# Edits to a minibinder against a bacterial SCP2 domain-containing protein

The target was a bacterial SCP2 domain-containing protein.

Target sequence: MSDLFSPTWMQAYLNQWNAEPELASALATIHFNSTIAYGFKDVAMPKGVLTSENGRAIKAKPYIDQPLNWDLRATPEDWQKWQSNGLSMMGLSMAYMSGKLKFEVGDYTSIIKDPRMVGPFLMSFSVMGRVLSHA

Starting binder sequence: PPPEAYFRALAEAEPGDIERALRELAEMMGLAGEVTEEEYREAVEFIRDPEDRRIYAALTYRIYVYMEAAKQ

This is the structural model for those sequences.
Amino acid sequence: MSDLFSPTWMQAYLNQWNAEPELASALATIHFNSTIAYGFKDVAMPKGVLTSENGRAIKAKPYIDQPLNWDLRATPEDWQKWQSNGLSMMGLSMAYMSGKLKFEVGDYTSIIKDPRMVGPFLMSFSVMGRVLSHA
Amino acid sequence: PPPEAYFRALAEAEPGDIERALRELAEMMGLAGEVTEEEYREAVEFIRDPEDRRIYAALTYRIYVYMEAAKQ
């Protein structure tokens, strides 16, 4: 079983991101270019980094001081919950407001102000749930 | 009722009505099948505080408005 956001996990996540046509296509339509870090609450550094160009995930690497557009943190338990069950729009509001999903870099309001971003953002959590640690 | 009325009803709900207001809001938004029972329980507990409830309703309304605008 790959540890969450480990290099092996991040590479599998990149593959699942690119294998979901709704995610990649929607982000390509808005020319999404971003470097997104993932990690845990109360830890100084994020753990894994995904780089997207024009909606496609092109790099999956450990965090090594790359410039970031986003840095998303939650507890391991909350990450597992969202991966297993998905994250609804109402759940997103709750997660942000309660501090369960923390933006160390990036601004939550930037996501919700763009109606073409909210859907893909929520879908990315479901895509995380497709990462198979033994496949 | 218009969509904004559901968000106001949640924001102004008495403690005993919070869960019903949440479920009615989720149904209006077309999310009833996507919100889990655990999500409902966590939300009810968190928004028992009236100020948290108002903020949650406002944030969720903002997302709703932007998502609805994207359908245009």

All structures and outcomes here were computed rather than measured, and real binding may differ.

## Step 1: I55->R

With I55->R in helix 4, the binder was predicted to bind much more tightly than the starting design. Both side chains lay against target M97, so that contact alone did not explain the gain. Elsewhere, binder E39 gained a hydrogen bond to the backbone of target S88, and binder L59 settled against target S93 and Y108. Binder M29 left target M89 and M90, and binder M67 left target V118. The benefit may have come from this wider reseating. The variant became the baseline.

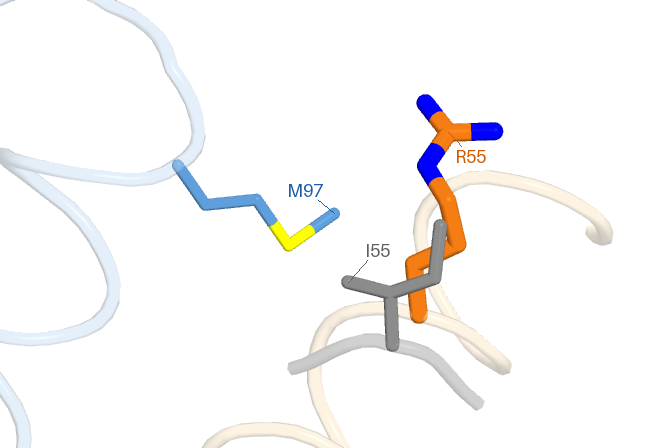
I55->R beside target M97, with the old side chain gray, the new one orange and the target residue blue. Here and below, any dashes link polar atoms that lie close in one sampled model; the text goes by what most predictions agree on, which may be fewer bonds.

## Step 2: D52->S

D52->S, also in helix 4, scored level with the baseline and was not kept. Aspartate and serine both only grazed target M97, suggesting that the charge here mattered little.

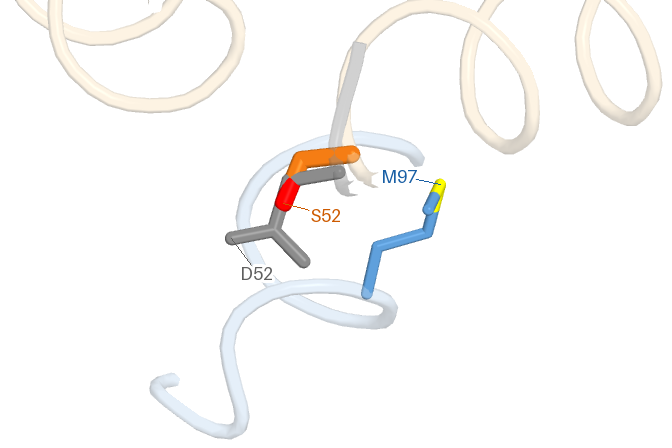
D52->S with target M97.

## Step 3: E34->N

The loop edit E34->N was strongly disfavored by the calculation. Glutamate had brushed target S88, while the shorter, neutral asparagine held no consistent contact. So small a loss did not account for the size of the drop.

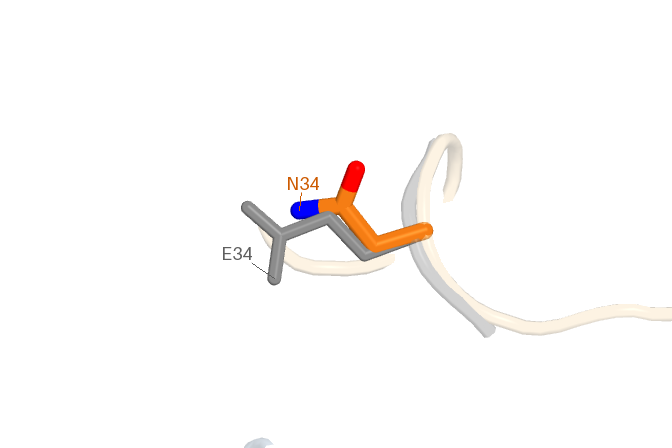
E34->N, with the old binder laid onto the new pose and no target residue close enough to draw.

## Step 4: L25->R

In helix 2, L25->R scored below the baseline. Leucine had made no lasting contact, and arginine just reached target M90. Binder A26 and L31 lost their packing against that methionine as binder Y40 moved onto it, and binder L59 left target S93. The longer, charged side chain probably disturbed the nonpolar pocket around target M90.

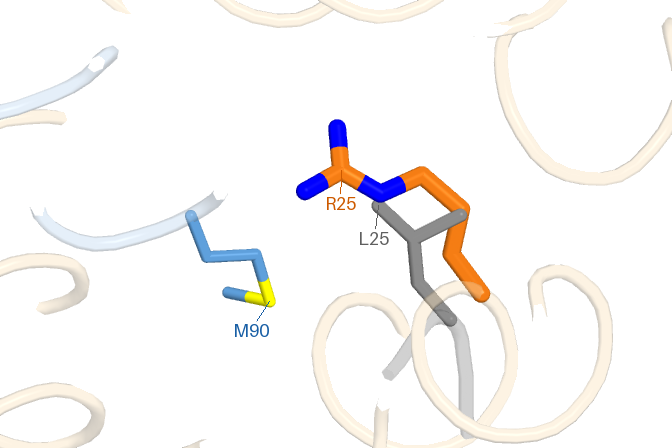
L25->R with target M90.

## Step 5: E34->Q

The E34->Q variant was predicted to bind more weakly. Glutamine skimmed target S88 much as glutamate had, but binder E39 lost its hydrogen bonds to that serine's side chain and backbone, and binder V35 came off target M90. New packing of binder M29 against target M89 and M90, and of binder L31 against target S88, apparently did not compensate.

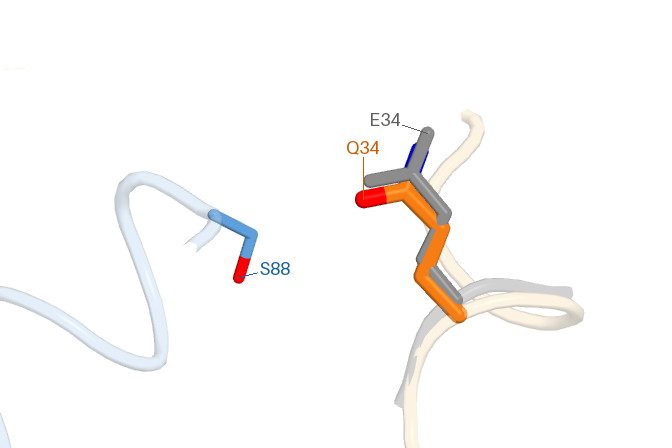
E34->Q with target S88, the old binder laid onto the new pose.

## Step 6: L25->W

L25->W was expected to hurt badly. Unlike leucine, tryptophan rested directly on target M90. As with arginine, though, binder A26 and L31 lost that methionine while binder Y40 gained it, and this time binder Y56 also lost its hydrogen bond to the M90 backbone. Both results suggested that a larger residue here displaced better contacts than it supplied.

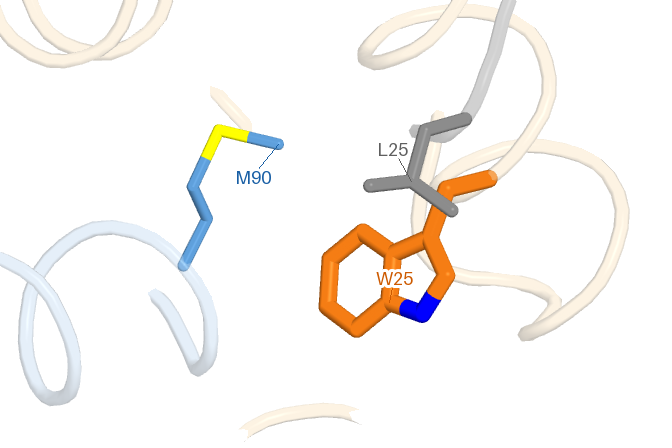
L25->W with target M90.

## Step 7: V35->S

The loop edit V35->S scored far below the baseline. Valine had packed against target M90, whereas serine formed a hydrogen bond to target S88. Binder A26 and L31 lost their hold on the methionine too. A polar contact, which must compete with water, seemed a poor exchange for that hydrophobic cover. The baseline still carried only I55->R.

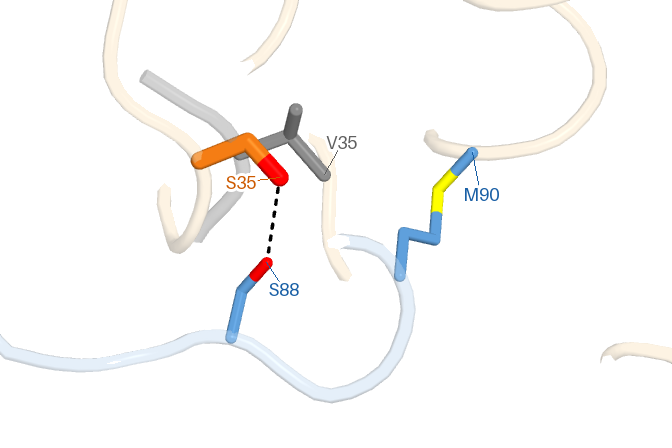
V35->S with target S88 and M90.

## Step 8: T60->Q

T60->Q in helix 4 was predicted to stabilize the complex and was carried forward. Threonine had hydrogen-bonded to target S93 in the starting design but had no dependable contact in the baseline. Glutamine made that bond and also leaned on target M90, plausibly because of its longer reach. Binder E34 meanwhile gained packing against target S88 and a hydrogen bond to the backbone of target M89.

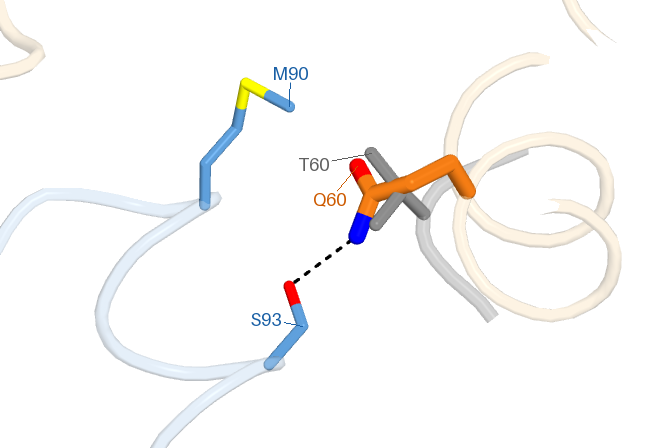
T60->Q with target M90 and S93.

## Step 9: I47->M

The calculation was indifferent to I47->M in helix 3, so the baseline stood. Isoleucine had lightly touched target M94, and methionine found no regular partner. Binder L25 gained packing against target M90, and binder E42 against target M94, with no net benefit.

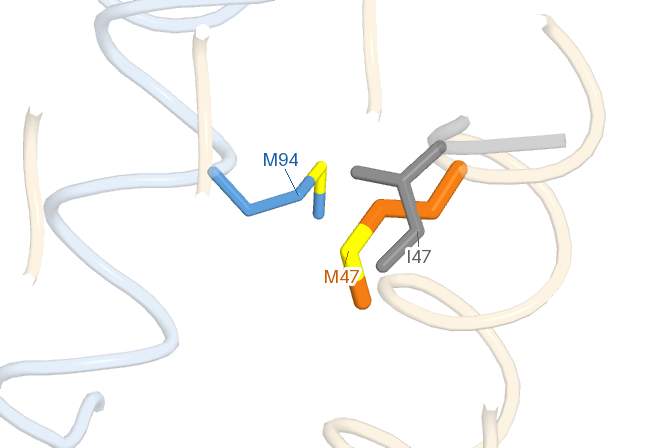
I47->M with target M94.

## Step 10: F46->W

F46->W, in the same helix, was predicted to destabilize the complex. Phenylalanine had spanned target M94, M97 and S98, while tryptophan kept M97 and S98 but lost M94. Aromatic rings pair well with methionine, but the smaller ring evidently fitted this patch better.

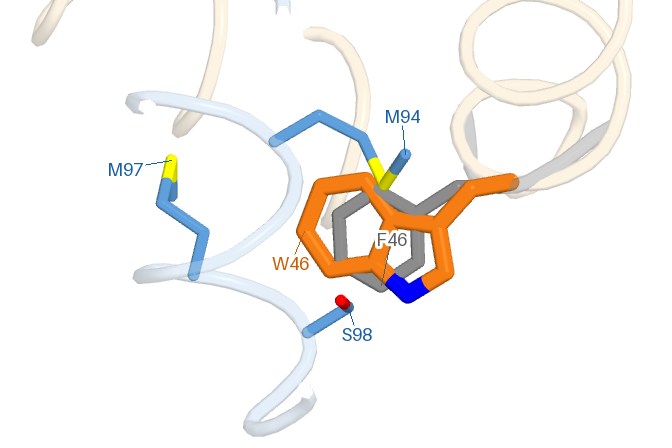
F46->W with target M94, M97 and S98.

## Step 11: E34->K

Reversing the charge with E34->K scored about the same as the baseline, and glutamate stayed. Lysine gave up the hydrogen bond to the backbone of target M89 and kept only a glancing contact with target S88. Neither that bond nor the negative charge therefore appeared essential. Asparagine and glutamine had been tried before T60->Q, and the contacts did not settle why they fared worse.

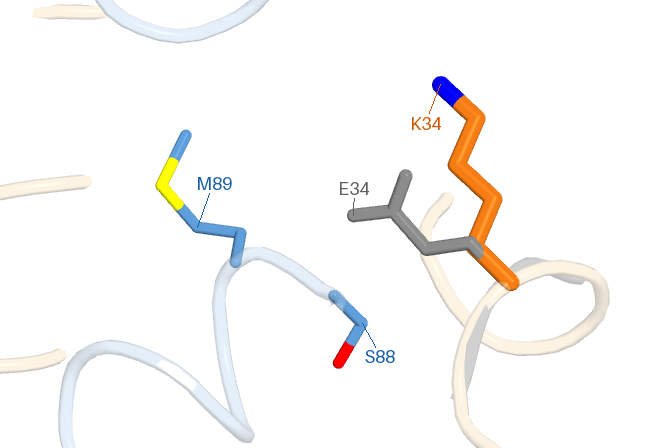
E34->K with target S88 and M89.

## Step 12: Y66->G

With Y66->G in helix 4, the binder was predicted to bind far more weakly. Tyrosine had covered target I112 and K113, whereas glycine scarcely reached target P115. Binder E34 also lost its bond to the backbone of target M89, although binder E38 gained a salt bridge to target K81. Losing the ring's packing was the likely cost, and glycine may also have loosened the helix.

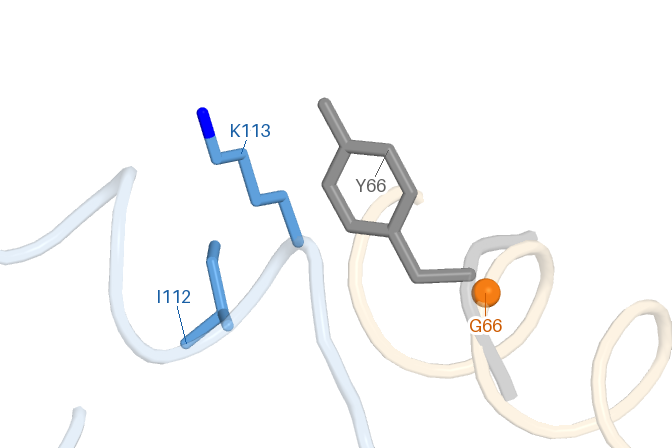
Y66->G with target I112 and K113.

## Step 13: M67->I

Next door, M67->I was expected neither to help nor to hurt, and it was not retained. Neither residue engaged the target consistently. The bond from binder E34 to the backbone of target M89 disappeared without a penalty, again suggesting it was dispensable.

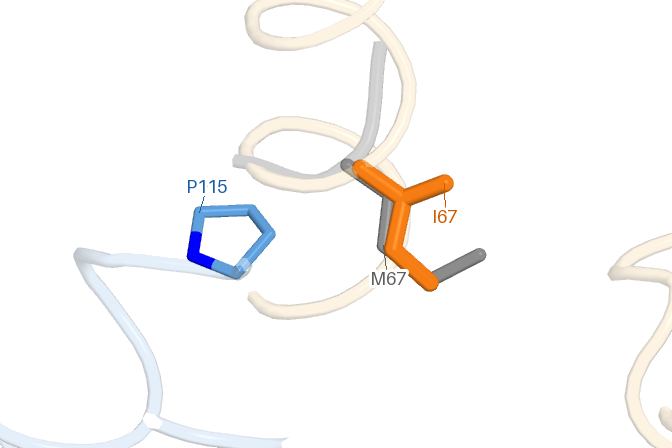
M67->I with target P115.

## Step 14: I47->W

The calculation heavily disfavored I47->W. Isoleucine had only grazed target M94, and the tryptophan variant could not be placed reliably on the target, leaving no new contacts to interpret. Since methionine had been tolerated, the bulky, rigid ring may simply have lacked room.

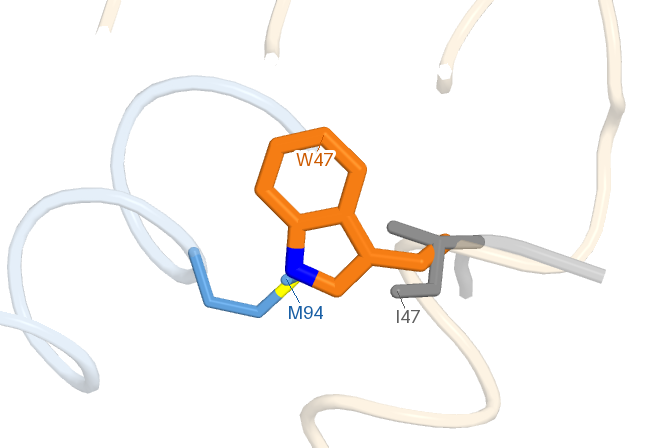
I47->W with target M94, the variant laid onto the earlier design's pose.

## Step 15: A43->I

A43->I in helix 3 scored above the baseline and was adopted. Alanine had hardly reached target M94, but isoleucine packed against both M90 and M94. The larger hydrophobic side chain probably filled spare space between these methionines, outweighing the lost contact between binder E39 and target G91.

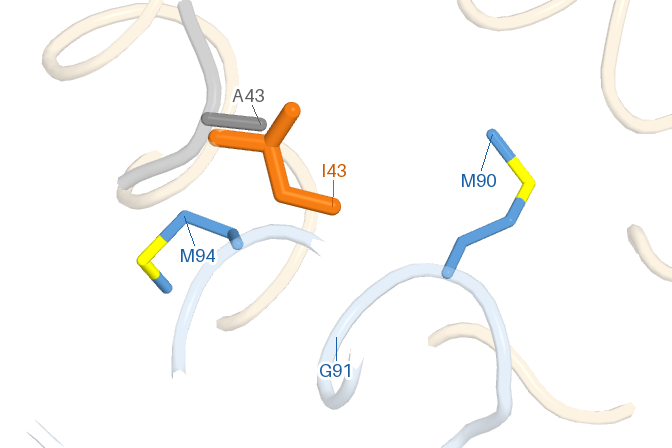
A43->I with target M90, G91 and M94.

## Step 16: A70->M

Near the end of helix 4, A70->M left predicted binding essentially unchanged, and alanine was kept. Methionine preserved the contact with target P115 and extended to target R116. Extra packing at this edge of the interface seemed to be worth little.

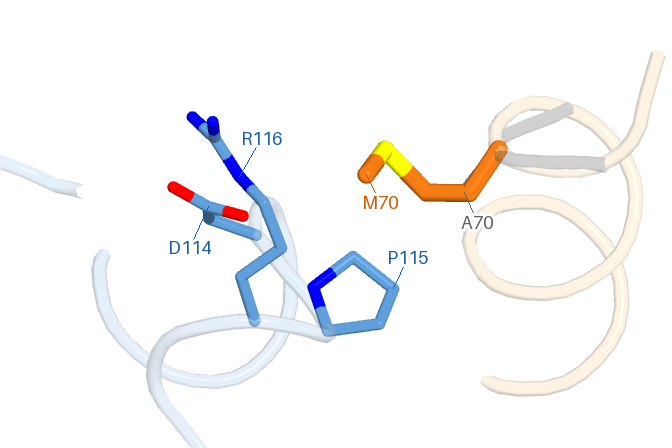
A70->M with target D114, P115 and R116.

## Step 17: Y56->R

Y56->R in helix 4 was predicted to destabilize the complex severely and was rejected. Tyrosine had nestled against target S93, M94 and M97 while hydrogen-bonding to the backbone of target M90. The arginine variant yielded no trustworthy bound arrangement, so its contacts were unknown. A flexible, charged side chain was presumably a poor substitute for a ring on this largely nonpolar surface.

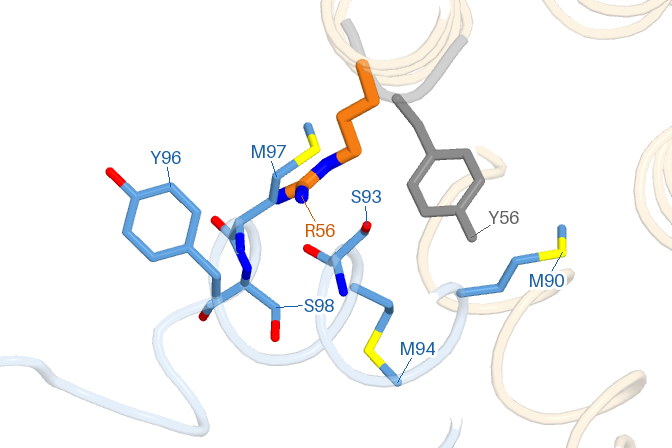
Y56->R with target M90, S93, M94, Y96, M97 and S98, the variant laid onto the earlier design's pose.

## The design with I55->R, T60->Q and A43->I

The best design combined I55->R, T60->Q and A43->I. It scored far above the start, and its interface was predicted with confidence.

Final binder sequence: PPPEAYFRALAEAEPGDIERALRELAEMMGLAGEVTEEEYREIVEFIRDPEDRRRYAALQYRIYVYMEAAKQ

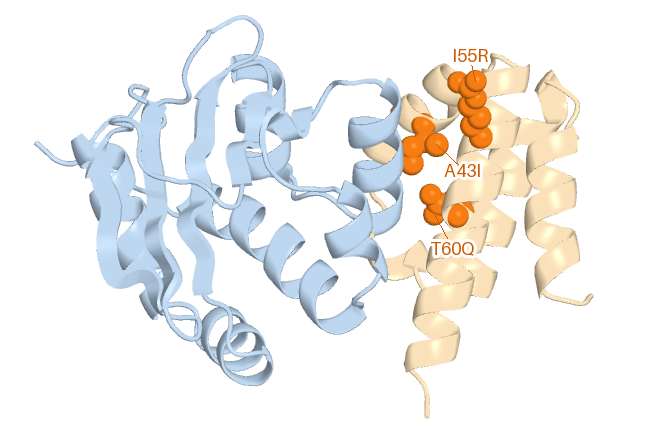
The whole final complex, with the target pale blue, the binder pale orange and the side chains that differ from the start as orange spheres.

## What this target wants from a binder

The predictions favored close, nonpolar packing around target M90, M94 and M97. Binder L22, A26, L31 and V35 enclosed M90, an isoleucine at binder position 43 bridged M90 and M94, and the rings of binder F46 and Y56 covered M94 and M97. Farther along helix 4, binder L59 and I63 extended the hydrophobic face, and tyrosine at position 66 was strongly preferred to glycine beside target I112 and K113.

Among polar residues, the calculation favored arginine at binder position 55, next to target M97, and glutamine at position 60, within hydrogen-bonding reach of target S93. Binder E38, E39 and E42 paired with target N85, S88 and K81 respectively, although no edit tested them directly.

On the binder, the predictions argued against tryptophan at 25, 46 or 47, arginine at 25 or 56, serine at 35 and glycine at 66. Amides at 34 were also disfavored on the baseline where they were tried. The edits at 52, 67 and 70 made little difference, and added contacts were no guarantee of tighter predicted binding, especially when they came at the expense of the pocket around target M90.